The target was the histidine-containing phosphotransfer protein from Micromonas.

Target sequence: MGKTKKTLEELEDERSALEQEAYDEKTKLLNRSQFQELLELQNEEEPEFVAEIVEMYLADAKEMLNELSKLFSEEKVKEAEDGKPNYNTVRAVLHKLKGSSSTFGADGVQQKCEELREHCINEDLDKCRTGEGSLEELQSNVDILSEFLAKYTAKIKEIYELSQEAKADE

Starting minibinder sequence: SPDIRYFMRFGEEDLARLFAANGGSVDADGDEDPLTDYVVAVLERVFPDEVDDLARRDQRNLRKLLRLIRLKSRRVVRRLQRLQQ

Predicted structure:
């Protein structure tokens, strides 16, 4: 056998460590109380609840970020009659992404959505594309959140499966 | 499910505006069931086909949606109560 099977205690410690990284004051990836409120919605009768919500969010966020990237692309700007990004559509997409991110208490992503929205109001295309408060930075924050959520849901699935094996062996 | 995606996109500010527009009160003893009823009624008015389809097709997804509605409704009530203090 190539790997030693982890105990429930070890898996719970790993899950807790992931949470502490997300709550870290320096990153503030997730709001502790709001994320805990979401986790508490999952019960034994619906053990895939959080994973399913995460899957829907990540797919939706990916689509919205792809749309934002297209809206700022040279191709789309050249197609516009005024030669500018469609800032009204950009703001509408940002509003939707901010709303869905609030489900998890994703303070970091919400803040980056707001910062990019401000650059869009000022019609500052350079700041919209790169730098502080830019689409580049928003994309990076969503990627970090996505990686965390994928690791976290895999961990809670491992914990659930091991706990069910323990009950069956009783 | 596109219905759960649509609801997830509603932020607490969006729901607070919907709650207020429908005569909701933050003095309702903090009882979340009346707020949940307001939010469901608003969703049925705004997205009637999506709510009807979900109720008919997939009771599991309906239960998930109702849990998310309750979660966001609780947050809205707490937000509105803090603003009135």
């Amino acid at each position: 056998m190539g790997k030693t099977k982890k105990t429930l205690e070890e898996l719970e410690d790993e899950r807790s460590a992931l949470e502490q990284e997300a709550y870290d004051e320096k990153t503030k990836l997730l709001n502790r109380s709001q994320f805990q409120e979401l986790l508490e919605l999952q019960n034994e009768e619906e053990p895939e609840f959080v994973a399913e919500i995460v899957e829907m969010y990540l797919a939706d966020a990916k689509e919205m970020l792809n749309e934002l990237s297209k809206l700022f692309s040279e191709e789309k700007v050249k197609e516009a009659e005024d030669g500018k990004p469609n800032y009204n559509t950009v703001r509408a997409v940002l509003h939707k992404l901010k709303g869905s991110s609030s489900t998890f208490g994703a303070d970091g992503v919400q803040q980056k959505c707001e910062e990019l929205r401000e650059h869009c109001i000022n019609e500052d295309l350079d700041k919209c594309r790169t730098g502080e408060g830019s689409l580049e930075e928003l994309q990076s924050n969503v990627d970090i959140l996505s990686e965390f959520l994928a690791k976290y849901t895999a961990k809670i699935k491992e914990i659930y499966e091991l706990s069910q094996e323990a009950k069956a062996d009783e | 499910s596109p219905d759960i995606r649509y609801f997830m996109r509603f932020g607490e500010e969006d729901l607070a505006r919907l709650f207020a527009a429908n005569g909701g009160s933050v003095d309702a003893d903090g009882d979340e069931d009346p707020l949940t009823d307001y939010v469901v009624a608003v969703l049925e008015r705004v997205f009637p086909d999506e709510v009807d389809d979900l109720a008919r097709r997939d009771q599991r997804n309906l239960r998930k949606l109702l849990r998310l509605i309750r979660l966001k409704s609780r947050r809205v009530v707490r937000r509105l109560q803090r603003l009135q203090q």

Every structure and every effect on binding described here was predicted by computation, not measured.

Following the first edit, R9P, the binder was predicted to bind the target more weakly. Arg9, in the binder's first helix, had formed a salt bridge with the target's Asp60 while lying against the like-charged Lys96. Proline kept the Lys96 contact but gave up the bridge, and the binder's Arg5 no longer rested against Asp60. Proline also lacks the amide hydrogen that a helix uses for hydrogen bonding, so a disturbed backbone may have contributed. The starting design remained the parent.

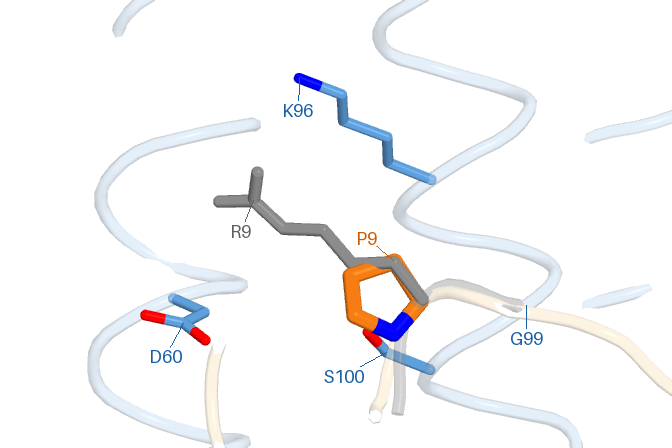
R9P beside the target's Asp60, Lys96, Gly99 and Ser100, with the old side chain in gray, the new one in orange and target residues in blue. Throughout, dashed lines are the polar contacts of just the one model drawn; the discussion ignores those that don't recur across predictions.

The next trial modeled E12L, which appeared to impair binding severely. Glu12, in the binder's second helix, had only grazed the target's Gln34, yet with leucine there the binder could not be placed reliably on the target. So light a contact hardly explained so large a loss, and the edit was dropped.

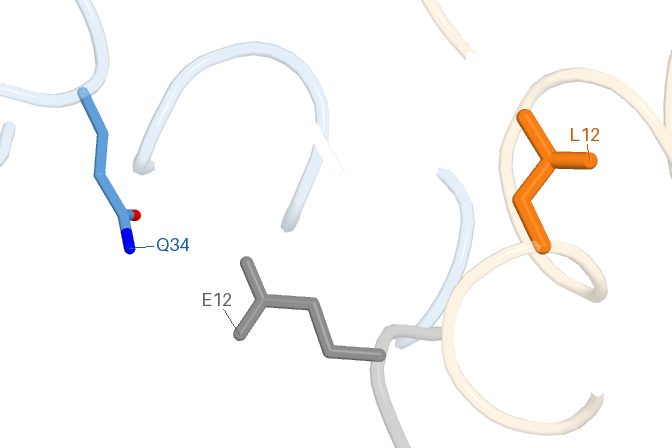
E12L near the target's Gln34, with the variant laid onto the earlier design's pose.

Given E12Y instead, the binder was expected to bind far worse than the parent. Again no dependable binding arrangement emerged. Both replacements removed a negative charge and added hydrophobic surface near the polar Gln34 of the target, which suggested that the carboxylate mattered to the binder's fold or approach. Glu12 stayed.

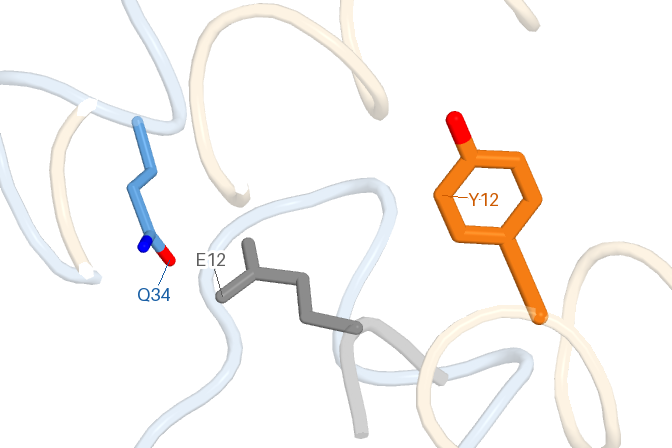
E12Y near the target's Gln34, with the variant laid onto the earlier design's pose.

Compared with the parent, G11N left computed binding about level. The binder's loop residue Gly11 had brushed the target's Gly99 and Ser102, and asparagine extended that light touch to His95. The binder's Met8 also gained a backbone hydrogen bond to the target's Thr103. There was evidently room for a small polar side chain, but no clear benefit, and glycine was kept.

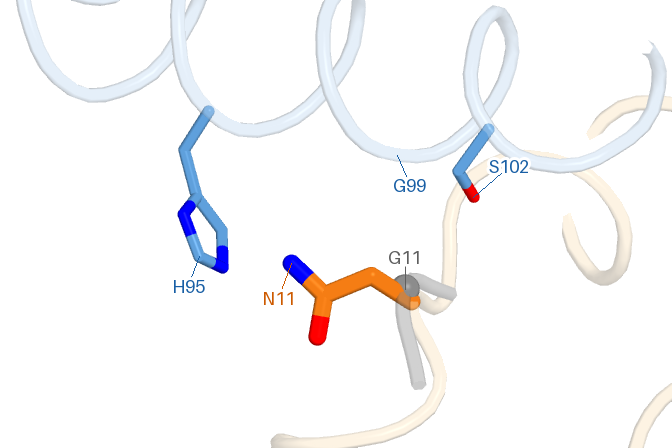
G11N with the target's His95, Gly99 and Ser102.

Following R75T, predicted binding was weaker. Arg75, in the binder's fourth helix, had hydrogen-bonded to the target backbone at Gln34, Ser102 and Thr103, lain along Gln34 and formed a salt bridge with Glu37. Arginine suits such a site because its long side chain ends in a charged group that can donate hydrogen bonds in several directions. The short, neutral threonine managed only a hydrogen bond to Gln34. A new bond from the binder's Lys72 to the backbone of the target's Gly99 did not compensate, and the edit was discarded.

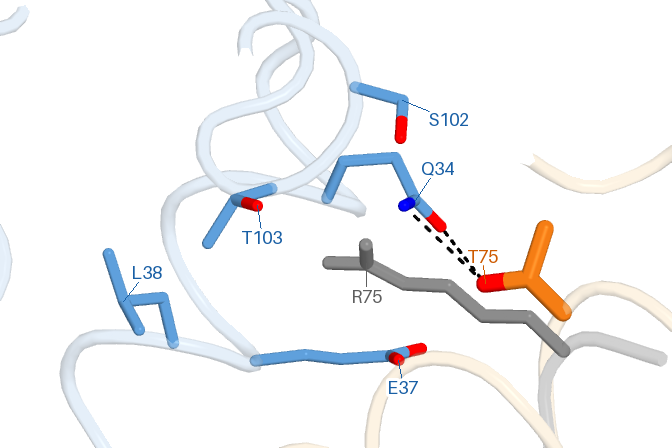
R75T among the target's Gln34, Glu37, Leu38, Ser102 and Thr103.

Modeling R75G at the same position appeared to weaken binding drastically. Glycine had no side chain to stand in for arginine, and the complex no longer settled into a credible arrangement. Its flexibility may also have loosened the binder's fourth helix. The parent was unchanged.

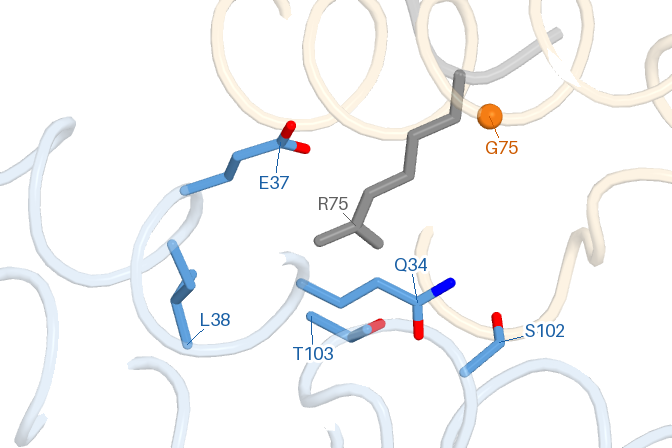
R75G with the target's Gln34, Glu37, Leu38, Ser102 and Thr103.

With R5E, the binder was expected to bind worse. Arg5, in its first helix, had lain against the target's Asp60 and formed a salt bridge with Glu63. Glutamate lost these contacts and put a negative charge close to Asp60. Repulsion from this acidic patch was the likely cost, and arginine was retained.

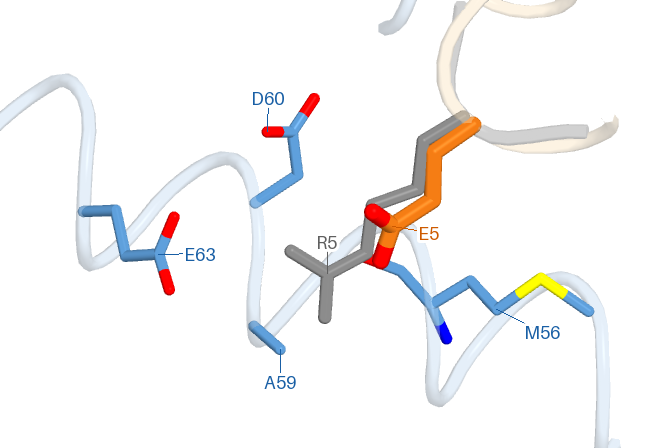
R5E facing the target's Met56, Ala59, Asp60 and Glu63.

Against the parent, the computed effect of R75Q on binding was negative. Glutamine preserved the hydrogen bond to the backbone of the target's Ser102, but not arginine's links to Gln34, Thr103 and Glu37. The binder's Lys72 picked up hydrogen bonds to the target's Ser102 and the Gly99 backbone without making good the loss. Taken with threonine and glycine, this suggested that the site needed arginine's combination of reach, charge and hydrogen bonding, so Arg75 stayed.

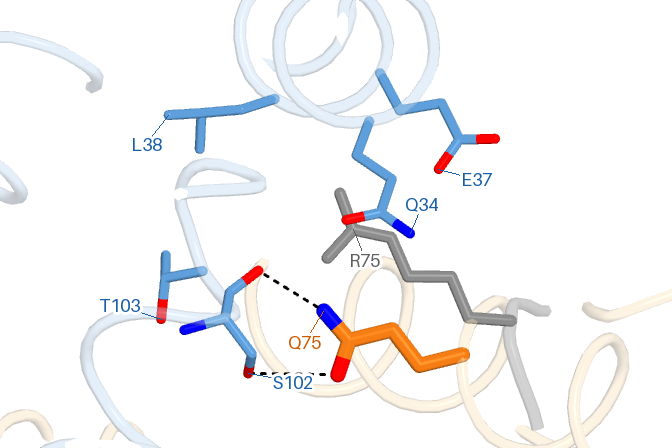
R75Q among the target's Gln34, Glu37, Leu38, Ser102 and Thr103.

Following R9T, the binder was predicted to bind more strongly. Threonine still lay against the target's Lys96, without arginine's like charge, although it gave up the salt bridge to Asp60. Elsewhere, the binder's Arg60 gained a salt bridge with the target's Glu48. Relief of repulsion was a plausible benefit, but proline had removed the same charge and fared worse. The difference may have been that threonine kept a normal backbone and left the binder's Arg5 against Asp60. This variant became the parent.

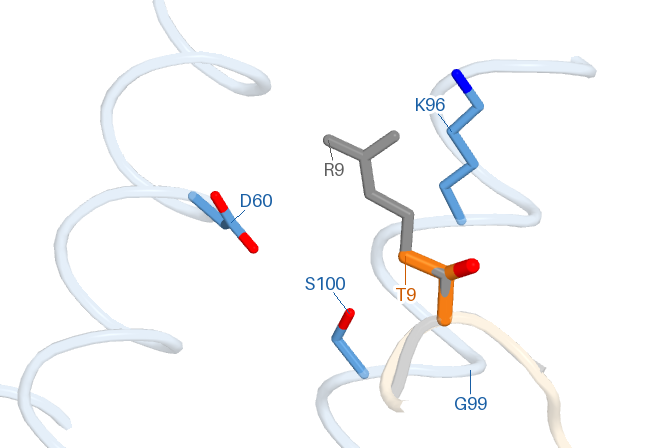
R9T beside the target's Asp60, Lys96, Gly99 and Ser100.

The next edit modeled was R45E, and it appeared to enhance binding. Neither side chain at this position in the binder's third helix made lasting contact with the target, so the effect was presumably indirect. The binder's Met8 gained contact with the target's Thr103 and Phe104, and its Leu68 with Phe49. Meanwhile the binder's Asp14 stopped resting against the target's His95, and its Arg60 lost salt bridges to Glu48 and Glu52. Closer hydrophobic packing may have outweighed those losses, though the contacts did not show how the charge reversal brought it about. R45E was carried forward with R9T.

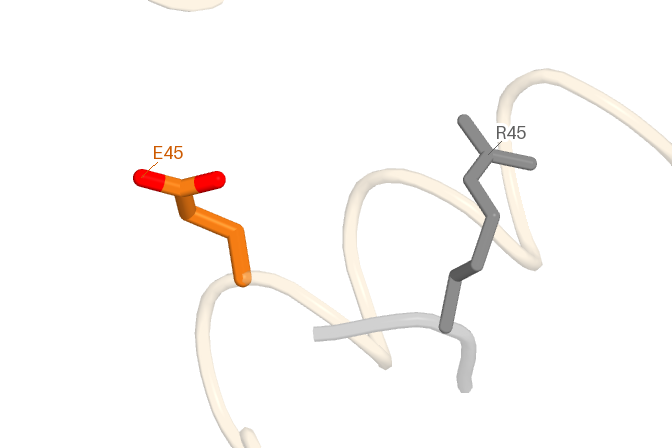
R45E, with the old binder laid onto the new pose and no target residue close enough to be drawn.

Given D27P, the binder was expected to bind much worse. This loop position had no persistent target contact before or after the edit. The binder's Met8 lost its packing with the target's Thr103, and Leu68 with Phe49, while its Asp14 and Arg67 gained contact with His95 and Phe49, respectively. These shifts did not readily account for the size of the drop, but proline may have forced the loop into a shape that supported the helices less well. The edit was set aside.

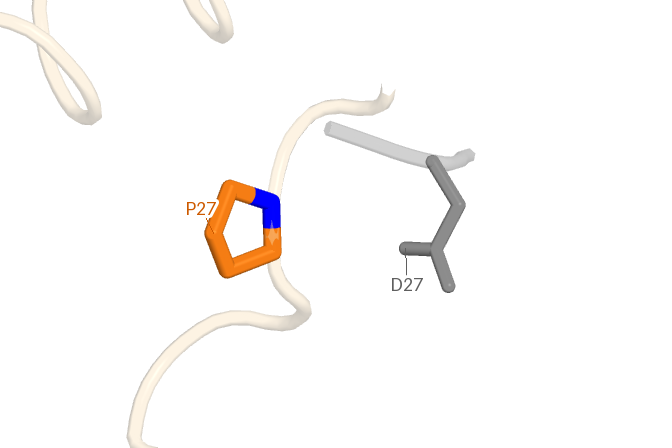
D27P, with the old binder laid onto the new pose and no target residue close enough to be drawn.

Relative to the parent, P48S gave a large gain in computed binding. This position in the binder's third helix also stayed clear of the target. Across the interface, the binder's Glu12 gained a hydrogen bond to the target's Gln34, its Asp14 returned to rest against His95, and its Arg60 recovered the salt bridge with Glu52. In exchange, the binder's Met8 and Leu68 eased away from the target's Phe104 and Phe49, and its Lys72 lost a bond to the Gly99 backbone. Replacing a rigid proline may have let the helices settle more favorably, though the contacts alone left the cause open. The variant, carrying R9T, R45E and P48S, became the parent.

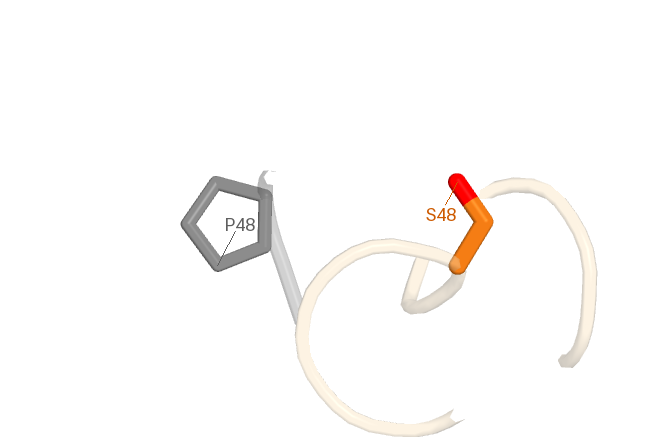
P48S, with the old binder laid onto the new pose and no target residue close enough to be drawn.

Following L71Y, predicted binding was far weaker. Leu71, in the binder's fourth helix, had nestled against the target's Glu37, Leu38 and Leu41. Tyrosine kept those contacts and added hydrogen bonds to the backbone of Gln34 and Thr103, both already partners of the binder's Arg75. However, the binder's Arg75 and Glu12 lost their hydrogen bonds to Gln34, and its Ile4 came away from the target's Met56. New contacts from the binder's Leu68 to Ile53 and from Lys72 to Gly99 did not rescue it. The larger ring probably crowded the Arg75 site and shifted the binder, so leucine was kept.

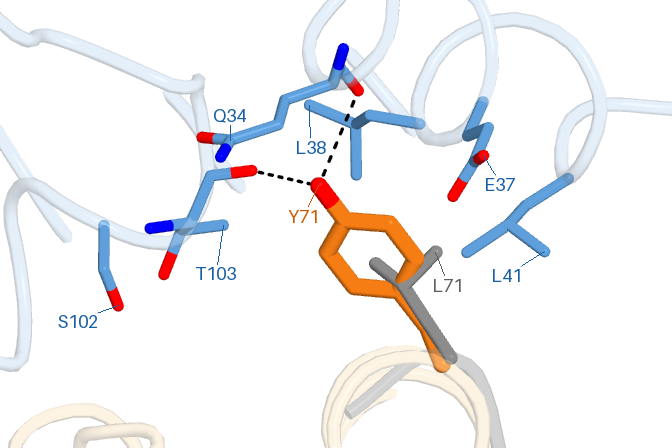
L71Y with the target's Gln34, Glu37, Leu38, Leu41, Ser102 and Thr103.

When L68R was modeled, it appeared to damage binding badly. In the parent, Leu68 of the binder's fourth helix made only light contact with the target's Leu38, Leu41, Phe49, Ile53 and Thr103, but those residues formed a largely hydrophobic surface. With arginine, no trustworthy placement of the binder was found. Burying a long, charged side chain there without an acidic partner was probably too costly, and the edit was rejected.

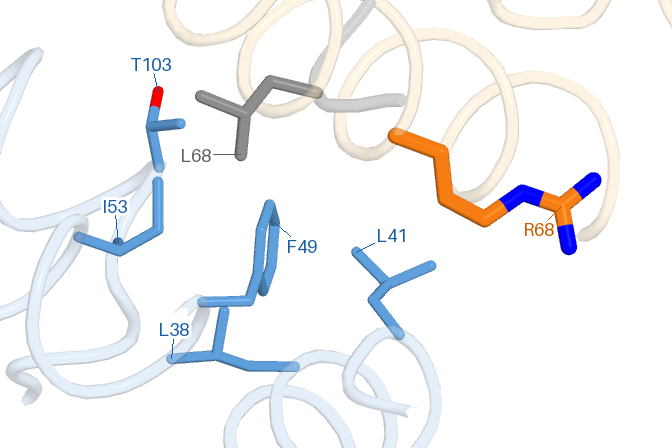
L68R with the target's Leu38, Leu41, Phe49, Ile53 and Thr103.

With N61Q, the binder was expected to bind about as well as before. Asn61, in its fourth helix, had skimmed the target's Met56, and the longer glutamine also just reached Glu52. The binder's Leu68 gained packing against the target's Ile53. Lengthening a neutral amide at this marginal contact seemed to matter little, and the edit was not kept.

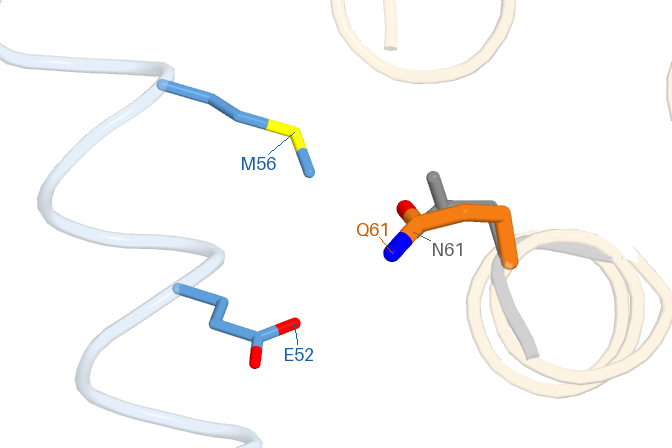
N61Q near the target's Glu52 and Met56.

The best design overall therefore carried R9T, R45E and P48S. It was predicted to bind far better than the starting design, with a confidently modeled interface.

Final sequence: SPDIRYFMTFGEEDLARLFAANGGSVDADGDEDPLTDYVVAVLEEVFSDEVDDLARRDQRNLRKLLRLIRLKSRRVVRRLQRLQQ

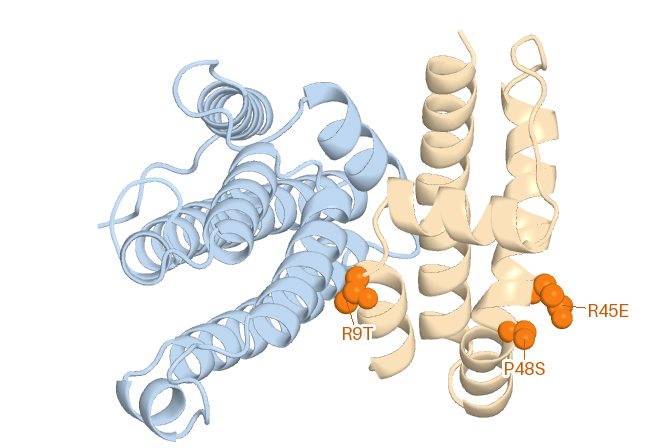
The whole final complex, with the target in pale blue, the binder in pale orange and the side chains that differ from the start as orange spheres.

For this target, the predictions favored hydrophobic side chains flanked by basic ones. On the binder's fourth helix, they favored leucine at 68 and 71 against the surface around the target's Leu38 and Leu41, and arginine at 75 to reach Glu37 and the backbone of Gln34, Ser102 and Thr103. The binder's Arg60, Arg63, Lys64, Arg67 and Arg78 paired with the target's Glu52, Glu46 and Glu37, and its Lys72 hydrogen-bonded to Thr103, although none of these was edited. On the first helix, the likewise unedited Ile4 and Met8 covered the target's Met56, Ile53 and Tyr57.

The predictions also favored a positive charge at binder position 5 facing the target's Asp60, neutral threonine at 9 beside Lys96, and glutamate at 12 near Gln34. Away from the interface, they preferred Glu45 and Ser48 in the binder. They argued against proline at 9 or 27, an acid at 5, leucine or tyrosine at 12, arginine at 68, a bulky ring at 71, and a shorter, uncharged residue at 75.